User: The target is a phosphopantetheine-binding protein from Streptomyces, possibly just one domain of it.

Target sequence: MSPEAQQDAEHPGGADRPPYVAPRTPAEQQVADVWSALLNVERVGAHDDFFGLSGTSLLLLRLSARLEAASGSPVDLAKLFEATTVEAQALLIGRQQPEPDGPKLVRRSRPGAESQ

Starting antibody Fv, numbered sequentially along each chain: VH: DVQLQESGPSLVKPSQTLSLTCSVTGDSVKSGRWSWIRKFPGNRLEYMGYVGPYGFKIYNPSLKSRISITRDTSKNQYYLDLNSVTTEDTATYYCANILRGYWGQGTLVTVSA VL: DIVLTQSPATLSVTPGNSVSLSCRASQSVFIFLHWYQQKSHESPRLLIKYNSNLHSGIPSRFSGSGSGTDFTLSINSVETEDFGMYFCQQVFSPSMTFGGGTKLEIK

Computed backbone of the complex, before any changes:
């Protein structure tokens, strides 16, 4: 018996599950929503571990595909496998977005044309 | 650079608990997966388990009743406890972060009366 | 439990020649297979992760291929520092089973 386990069967991680922290960014919420659907867990926190919620390597393949569809960017499976928490996967997705900062060489027009 | 160093007894009697420490420098045990692996005489490797971010653990099912892997993030260390050892637990024990390619040098633990 | 069978058990090769080492899984592990080298009195060295991803600092003469149940580690133009044991490991299931190894030795 696990007398300190306050959670019922809805929490597959049991006593090892970290305290709940609600998703704190849009990327964390996006990842948490995908996990909730894949793992059939109603409340996924930012510090939850995919394998701690009964995720498997096979489900991680499906997770990769769903995160790619949701974020619009390819997701590196090797990095996803290493990033086991919602927080870590959210950082991975955020980093993969293109930075449209640009190519501006327009400023060129003239070298050193920062001040005009 | 990252370094892992195992420490603990080299000789343990049957039925006792084998306790090892892995000291990590150059990286934090708070992130990533920190594992124990052992190599038996005859060159057979066995993955024992890991402790991961926020303290979650996965153990090899063959060891699940006897193994505990824990960590102390303030000391940047993680630990192996293997209960009720027998002579078949004689092996070289490695701490590792296998996905990042970090391994300790290994420590031979002999279980004998 | 997933069993990995490595063949051959020993492979003799003249430096400069190329070799292929086999790892066969008792069930599909998809791409979740790693390769390691271990020389005498050293710790294992990660070579390839997830079937084909070369680990940082590993020479490009090493490559991995296959999927599912049949995996191959290839070493193009073997060098003298390549001799030693080679292990595959599945990371698909929690047992994360290693193969029995292939010894690569000088012919």
């Amino acid at each position: 018996m696990s007398p300190e386990a306050q959670q019922d069967a809805e929490h597959p991680g049991g006593a090892d599950r970290p305290p709940y922290v609600a998703p704190r960014t849009p990327a964390e919420q996006q990842v948490a929503d995908v996990w909730s659907a894949l793992l059939n867990v109603e409340r996924v926190g930012a510090h939850d571990d995919f394998f701690g919620l009964s995720g498997t390597s096979l489900l991680l393949l499906r997770l990769s595909a769903r995160l790619e569809a949701a974020s619009g960017s390819p997701v590196d499976l090797a990095k996803l496998f290493e990033a086991t928490t919602v927080e870590a996967q959210a950082l991975l997705i955020g980093r993969q977005q293109p930075e449209p900062d640009g190519p501006k060489l327009v400023r060129r027009s003239r070298p050193g044309a920062e001040s005009q | 650079d990252v370094q892992l160093q195992e420490s603990g007894p080299s000789l343990v009697k049957p039925s006792q608990t084998l306790s090892l420490t892995c000291s990590v420098t150059g990286d934090s045990v708070k992130s990533g997966r920190w594992s124990w692996i052992r190599k038996f005489p005859g060159n057979r490797l066995e993955y024992m388990g890991y402790v991961g971010p926020y303290g979650f653990k996965i153990y090899n099912p063959s060891l699940k009743s006897r193994i505990s892997i824990t960590r102390d993030t303030s000391k940047n260390q993680y630990y192996l406890d293997l209960n009720s050892v027998t002579t078949e637990d004689t092996a070289t024990y490695y701490c590792a972060n296998i996905l990042r390619g970090y391994w300790g040098q290994g420590t031979l633990v002999t279980v004998s009366a | 439990d997933i069993v990995l069978t490595q063949s051959p058990a020993t492979l003799s090769v003249t430096p400069g020649n190329s070799v292929s080492l086999s790892c066969r899984a008792s069930q599909s592990v998809f791409i979740f297979l790693h390769w390691y080298q271990q020389k005498s009195h050293e710790s294992p060295r990660l070579l390839i992760k997830y079937n084909s991803n070369l680990h940082s600092g590993i020479p490009s003469r090493f490559s991995g291929s296959g999927s599912g149940t049949d995996f191959t580690l290839s070493i193009n133009s073997v060098e003298t520092e390549d001799f030693g044991m080679y292990f595959c490991q599945q990371v698909f299931s929690p047992s994360m089973t290693f193969g029995g190894g292939t010894k690569l030795e000088i012919k």

Model: Every structure and binding outcome here comes from a computed prediction of the interface, with nothing measured.

User: What happens with VH Arg33→Gly/VH Ile58→Glu, in CDR-H1 and CDR-H2?

Model: Predicted binding is much weaker, so the starting design remains the baseline. VH Arg33 normally lies against the target's Phe51 and Phe81, while VH Ile58 grazes Phe51. The variant has no reliable placement on the target. Removing a long side chain and putting a charge near an aromatic surface could both hurt, but their effects cannot be separated.

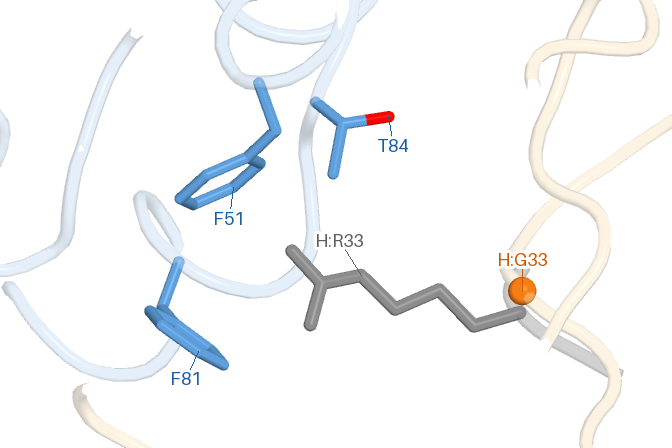
VH Arg33→Gly is overlaid on the earlier pose near target Phe51, Phe81 and Thr84, with the old side chain gray, the new one orange and target residues blue. Here and below, any dashes link polar atoms that lie close in one sampled model; only those that persist from model to model count as bonds in the text.

User: What about VH Lys30→Thr, in CDR-H1?

Model: The replacement is predicted to be neutral and is not kept. Neither lysine nor threonine makes a lasting contact with the target, which may be why the charge matters little.

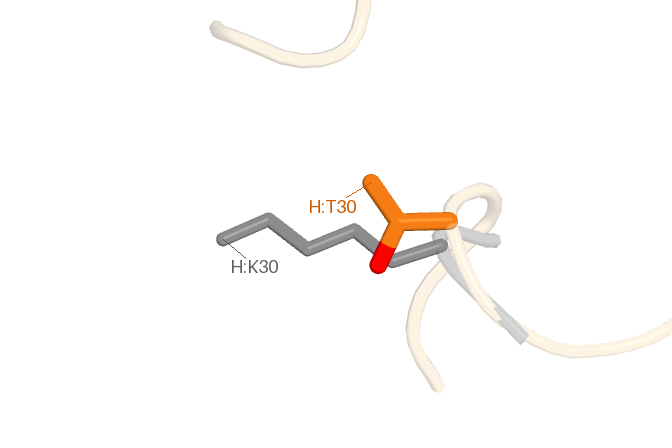
VH Lys30→Thr is shown with no target residue close enough to draw.

User: And VH Arg33→Ile on its own?

Model: This is computed to be unfavorable, and arginine stays. Isoleucine touches the target's Phe51 but loses Phe81, suggesting that a short, branched side chain cannot span both rings. The pose also shifts, and VH Tyr54 loses its hydrogen bond to target His47.

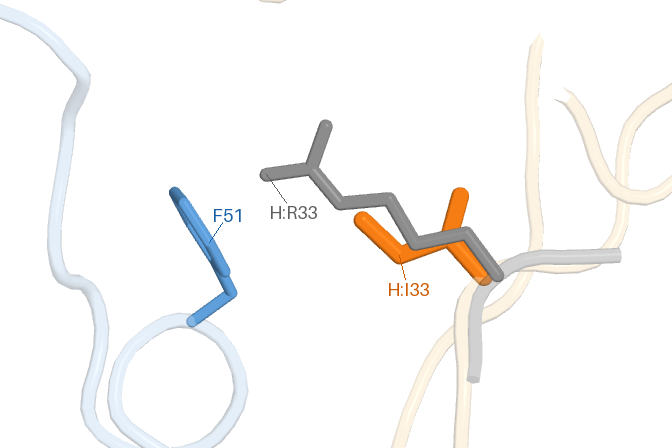
VH Arg33→Ile is shown near target Phe51, with the old binder overlaid on the new pose.

User: How does VH Phe56→Ile fare in CDR-H2?

Model: Predicted binding is stronger, and this variant becomes the baseline. The phenylalanine rests on the target's Asp49, Phe51 and Gly52, whereas isoleucine only brushes Phe51, Gly52 and Ser54. Those lighter contacts do not explain the gain, though the smaller side chain may let the antibody settle differently. In the shifted pose, VH Tyr54 trades target His47 for Asp49, and VL Ile31 reaches target Ala78.

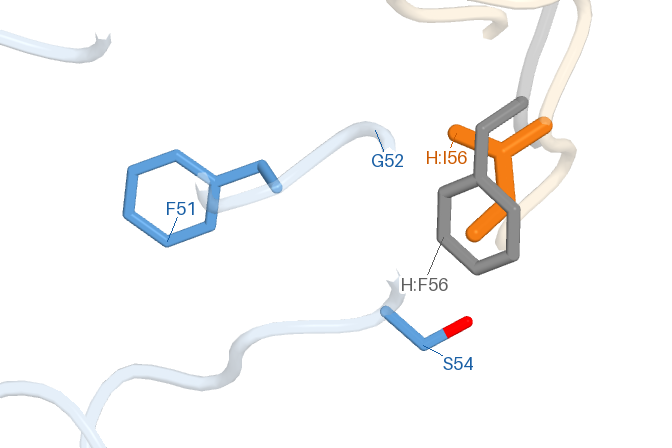
VH Phe56→Ile is shown near target Phe51, Gly52 and Ser54, with the old binder overlaid on the new pose.

User: What does VL Val91→Ile/VL Pro94→Gln do in CDR-L3?

Model: The pair is predicted to be beneficial, and both replacements join the baseline. VL Val91 has a backbone hydrogen bond to the target's Ser57, while isoleucine instead sits against Phe81, a natural partner for a larger hydrophobic group. Neither residue at VL 94 holds a contact. As the pose moves, VH Arg33 leaves target Phe51 and hydrogen-bonds to the Phe81 backbone, and VH Tyr54 returns to His47. The added packing may help, but neither replacement can be credited alone.

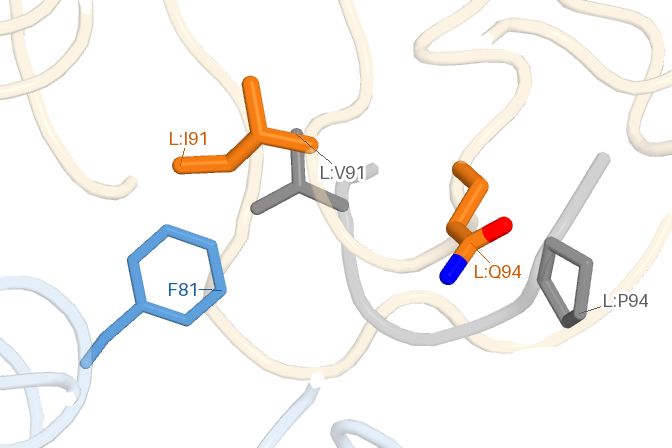
VL Val91→Ile/VL Pro94→Gln is shown with target Phe81.

User: How about VH Tyr59→Ser, in CDR-H2?

Model: Predicted binding is weaker, so tyrosine is retained. Neither side chain engages the target consistently, and the contacts offer no explanation. The pose does shift, so the ring might support the antibody's own loop.

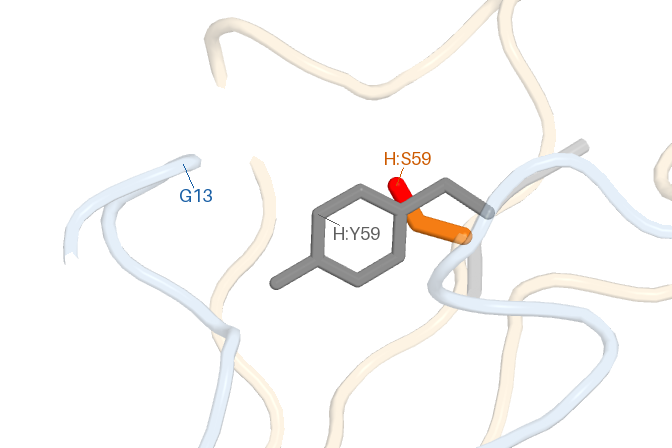
VH Tyr59→Ser is shown with target Gly13.

User: What comes of VH Arg100→Asn, in CDR-H3?

Model: Predicted binding is essentially unchanged, and the baseline stands. Neither residue has a stable target contact. The pose rearranges, with VH Arg33 regaining target Phe51 but losing its bond to the Phe81 backbone, and VH Tyr54 leaving His47 for Gly13. Different sets of contacts can apparently serve about equally well.

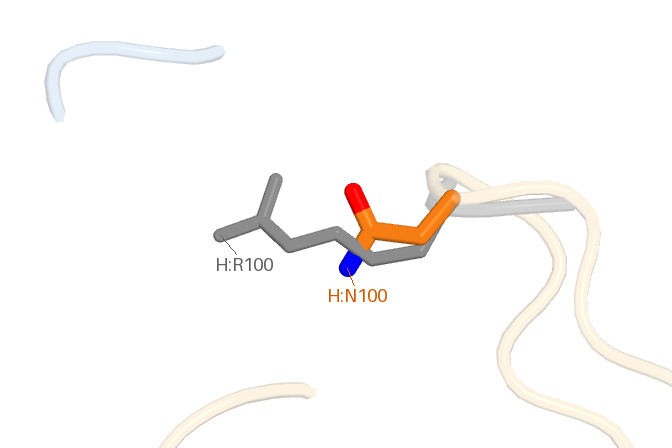
VH Arg100→Asn is shown with the old binder overlaid on the new pose and no target residue close enough to draw.

User: And VL Phe92→His, in CDR-L3?

Model: That replacement is predicted to be deleterious and is dropped. VL Phe92 lies against the target's Ser57 and Leu58, and its backbone hydrogen-bonds to Ser57. Histidine keeps only the packing against Ser57. Its smaller, more polar ring is probably a poorer match for this partly hydrophobic stretch of helix.

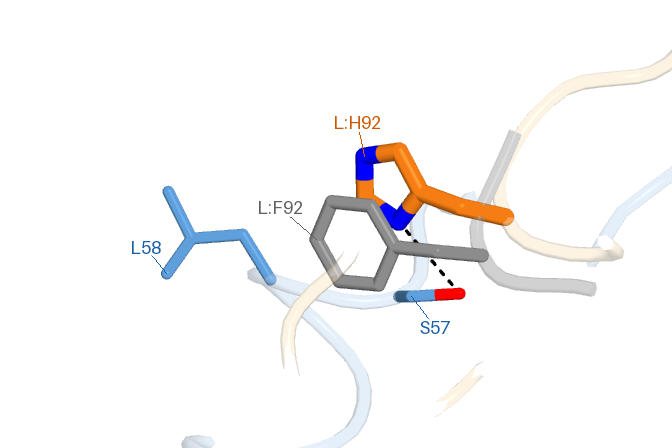
VL Phe92→His is shown with target Ser57 and Leu58.

User: What is the result of VH Tyr54→Trp/VL Phe92→Leu, in CDR-H2 and CDR-L3?

Model: Together they are computed to be unfavorable, and neither is kept. VH Tyr54 touches the target's Pro18, His47 and Thr85 and hydrogen-bonds to His47 and Glu87. Tryptophan preserves the Pro18 and His47 interactions but loses Thr85 and Glu87, perhaps for want of the hydroxyl. VL Leu92 holds on to target Ser57 but no longer reaches Leu58. Either loss could account for the result.

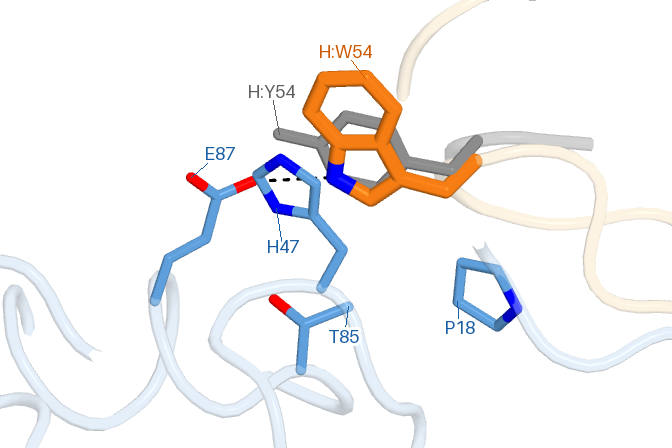
VH Tyr54→Trp is shown with target Pro18, His47, Thr85 and Glu87.

User: What about VH Leu99→Asn, in CDR-H3?

Model: Predicted binding is stronger, making this the new baseline. Leucine merely rests against the target's Glu82, whereas asparagine hydrogen-bonds to it. An amide donor plausibly suits that carboxylate better than a hydrocarbon does. The pose also moves: VH Arg33 gives up its bond to the target's Phe81 backbone and regains Phe51, VH Pro53 meets Asp49 and Gly52, and VH Tyr54 leaves His47.

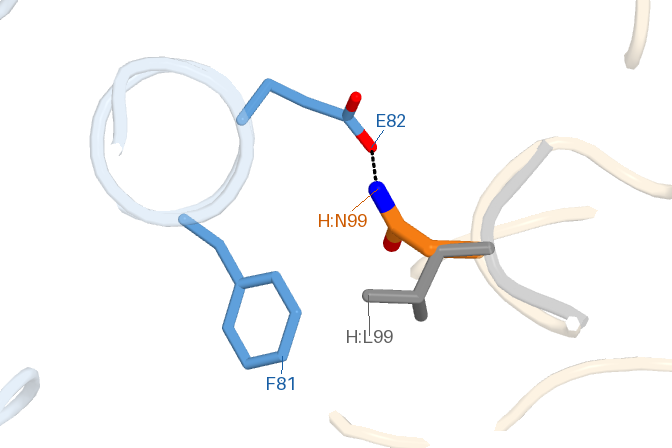
VH Leu99→Asn is shown near target Phe81 and Glu82, with the old binder overlaid on the new pose.

User: How does VL Phe30→Tyr fare in CDR-L1?

Model: It is predicted to be neutral, so phenylalanine stays. Both rings lie against the target's Leu61, and the added hydroxyl finds no evident partner.

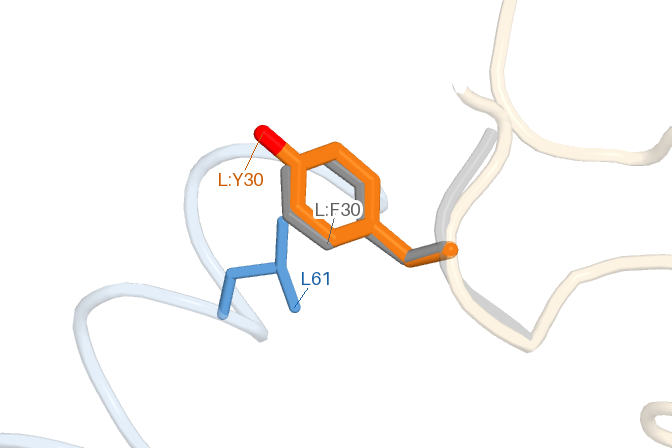
VL Phe30→Tyr is shown with target Leu61.

User: And VH Tyr54→Gln/VL Ile31→Val, in CDR-H2 and CDR-L1?

Model: The pair is computed to be strongly unfavorable and is discarded. In this baseline, VH Tyr54 nestles among the target's Gly13, Asp16, Arg17, Pro18, Asp49, Gly52 and Leu53, and hydrogen-bonds to the Asp49 backbone. Glutamine only skims Pro18, His47 and Thr85. VL Ile31 covers target Leu77 and Ala78, but the shorter valine just grazes Leu77. The pose shifts, and VL Tyr50 loses its hydrogen bond to target Glu82. Thinner packing on both chains is a likely cause, though each replacement's share is unknown.

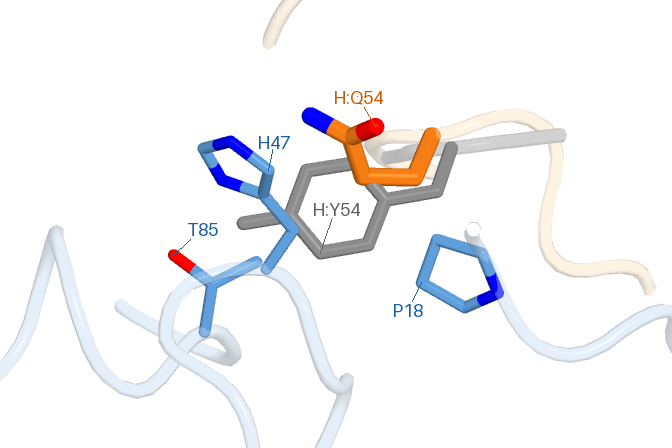
VH Tyr54→Gln is shown near target Pro18, His47 and Thr85, with the old binder overlaid on the new pose.

User: What does VH Lys57→Thr do in CDR-H2?

Model: Predicted binding stays about level, and the baseline is unchanged. Although its neighbor VH Ile56 touches the target, neither lysine nor threonine does so persistently.

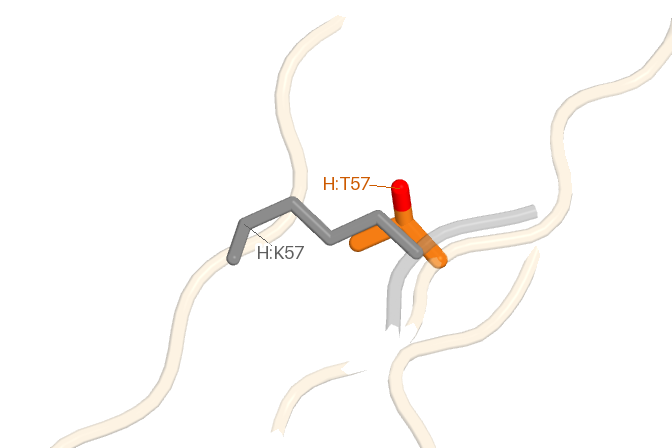
VH Lys57→Thr is shown with no target residue close enough to draw.

User: How about VH Val29→Ile, in CDR-H1?

Model: This too is predicted to be neutral and is not adopted. It is a conservative change, and neither side chain makes regular contact with the target.

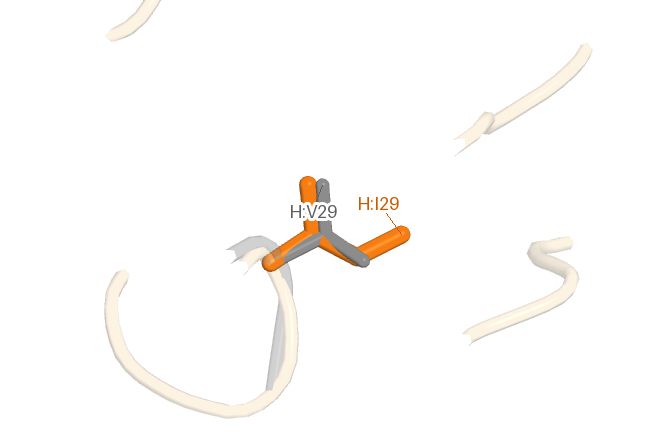
VH Val29→Ile is shown with no target residue close enough to draw.

User: What happens with VL Phe32→Trp/VL Phe92→His, in CDR-L1 and CDR-L3?

Model: Predicted binding is weaker, so both phenylalanines remain. VL Phe32 sits against the target's Ser57, Leu77 and Phe81, and tryptophan keeps these while adding Leu60 and Leu61. VL His92 touches target Leu58, but exchanges packing on Ser57 for a backbone hydrogen bond to it. Histidine alone was computed to be unfavorable on an earlier baseline, so it may be the cause here. Tryptophan's wider reach does not rescue the pair, and its own effect is unresolved.

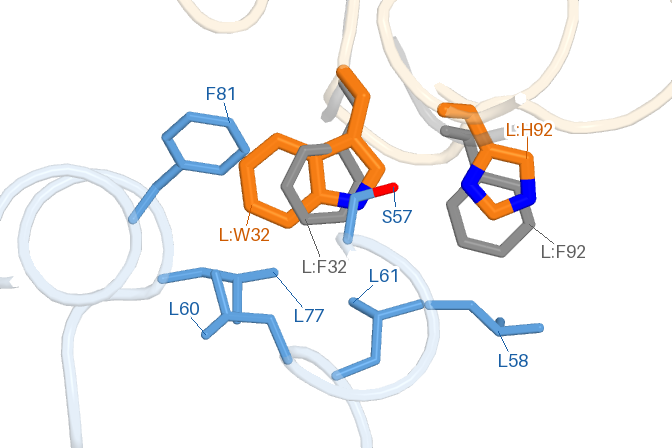
VL Phe32→Trp/VL Phe92→His is shown with target Ser57, Leu58, Leu60, Leu61, Leu77 and Phe81.

User: And VL Phe32→His on its own?

Model: The replacement is predicted to be strongly deleterious and is not kept. Where phenylalanine covers the target's Ser57, Leu77 and Phe81, histidine leaves the antibody without a dependable pose. This largely hydrophobic patch probably needs a nonpolar ring, since burying histidine's nitrogens without partners is costly.

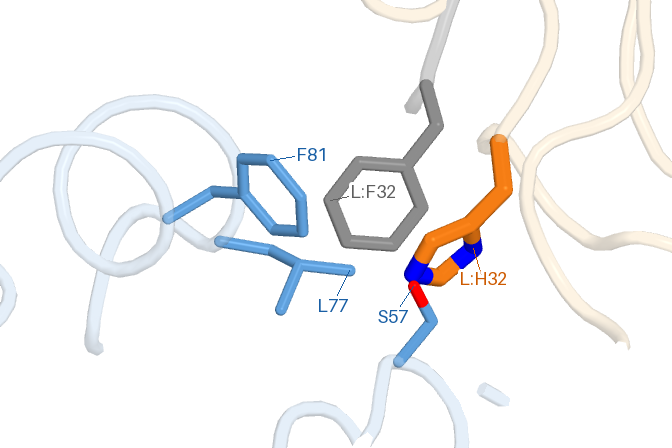
VL Phe32→His is shown with target Ser57, Leu77 and Phe81.

User: What about VH Arg33→Trp, in CDR-H1?

Model: Predicted binding is weaker, and the baseline keeps arginine. Like isoleucine, tryptophan touches the target's Phe51 but misses Phe81, and VH Ile56 also loses target Ser54. Bulk seems no substitute for arginine's long, flexible chain, whose flat, charged tip is well suited to aromatic rings.

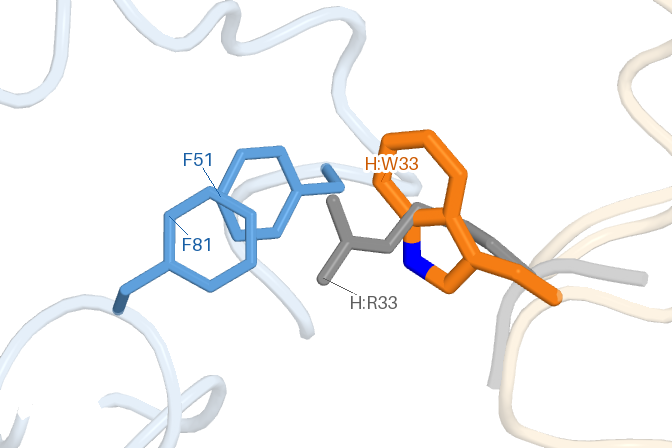
VH Arg33→Trp is shown with target Phe51 and Phe81.

User: Which design is best overall?

Model: It is the one carrying VH Phe56→Ile/VH Leu99→Asn/VL Val91→Ile/VL Pro94→Gln. Its predicted binding is much stronger than that of the starting design, and its interface is modelled with confidence.

Its sequences are: VH: DVQLQESGPSLVKPSQTLSLTCSVTGDSVKSGRWSWIRKFPGNRLEYMGYVGPYGIKIYNPSLKSRISITRDTSKNQYYLDLNSVTTEDTATYYCANINRGYWGQGTLVTVSA VL: DIVLTQSPATLSVTPGNSVSLSCRASQSVFIFLHWYQQKSHESPRLLIKYNSNLHSGIPSRFSGSGSGTDFTLSINSVETEDFGMYFCQQIFSQSMTFGGGTKLEIK

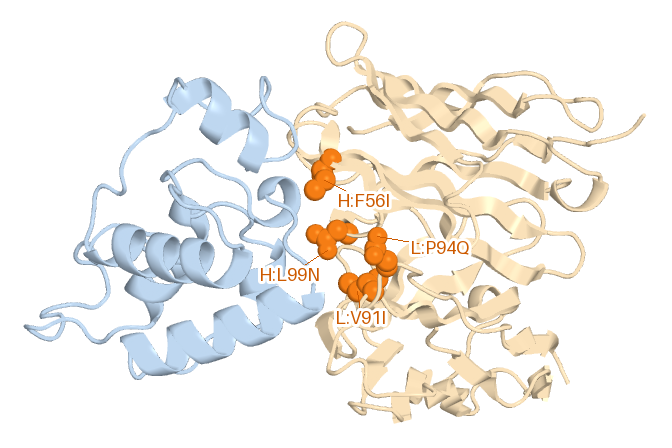
The whole final complex is shown with the target pale blue, the binder pale orange and the side chains that differ from the start as orange spheres.

User: What does this target want from a binder?

Model: The predictions favor hydrophobic cover for its helices. VL Phe32 lies over target Ser57, Leu77 and Phe81, with VL Ile31 on Leu77 and Ala78, and VL Phe92 on Ser57 and Leu58. VL Ile91 adds packing on Phe81 and a backbone hydrogen bond to Ser57. At VL 30, either phenylalanine or tyrosine serves against target Leu61. VH 33 favors arginine, which spans target Phe51 and Phe81.

Polar partners are favored around the target's acidic residues. Glu82 takes hydrogen bonds from VH Asn99 and VL Tyr50 and a salt bridge from framework VL Lys49, while Asp16 pairs with framework VH Arg71, although only VH 99 was varied among these. VH Tyr54 offers both a ring and a hydrogen bond to the target's loops around Pro18 and Asp49. Nearby, VH 56 favors isoleucine over phenylalanine beside target Gly52 and Ser54.

The predictions argue against histidine at VL 32 or VL 92, isoleucine or tryptophan at VH 33, and serine at VH 59, even though that position has no lasting target contact. Variants that replace VH Tyr54 or shorten VL Ile31 are also disfavored, but that evidence comes only from paired replacements.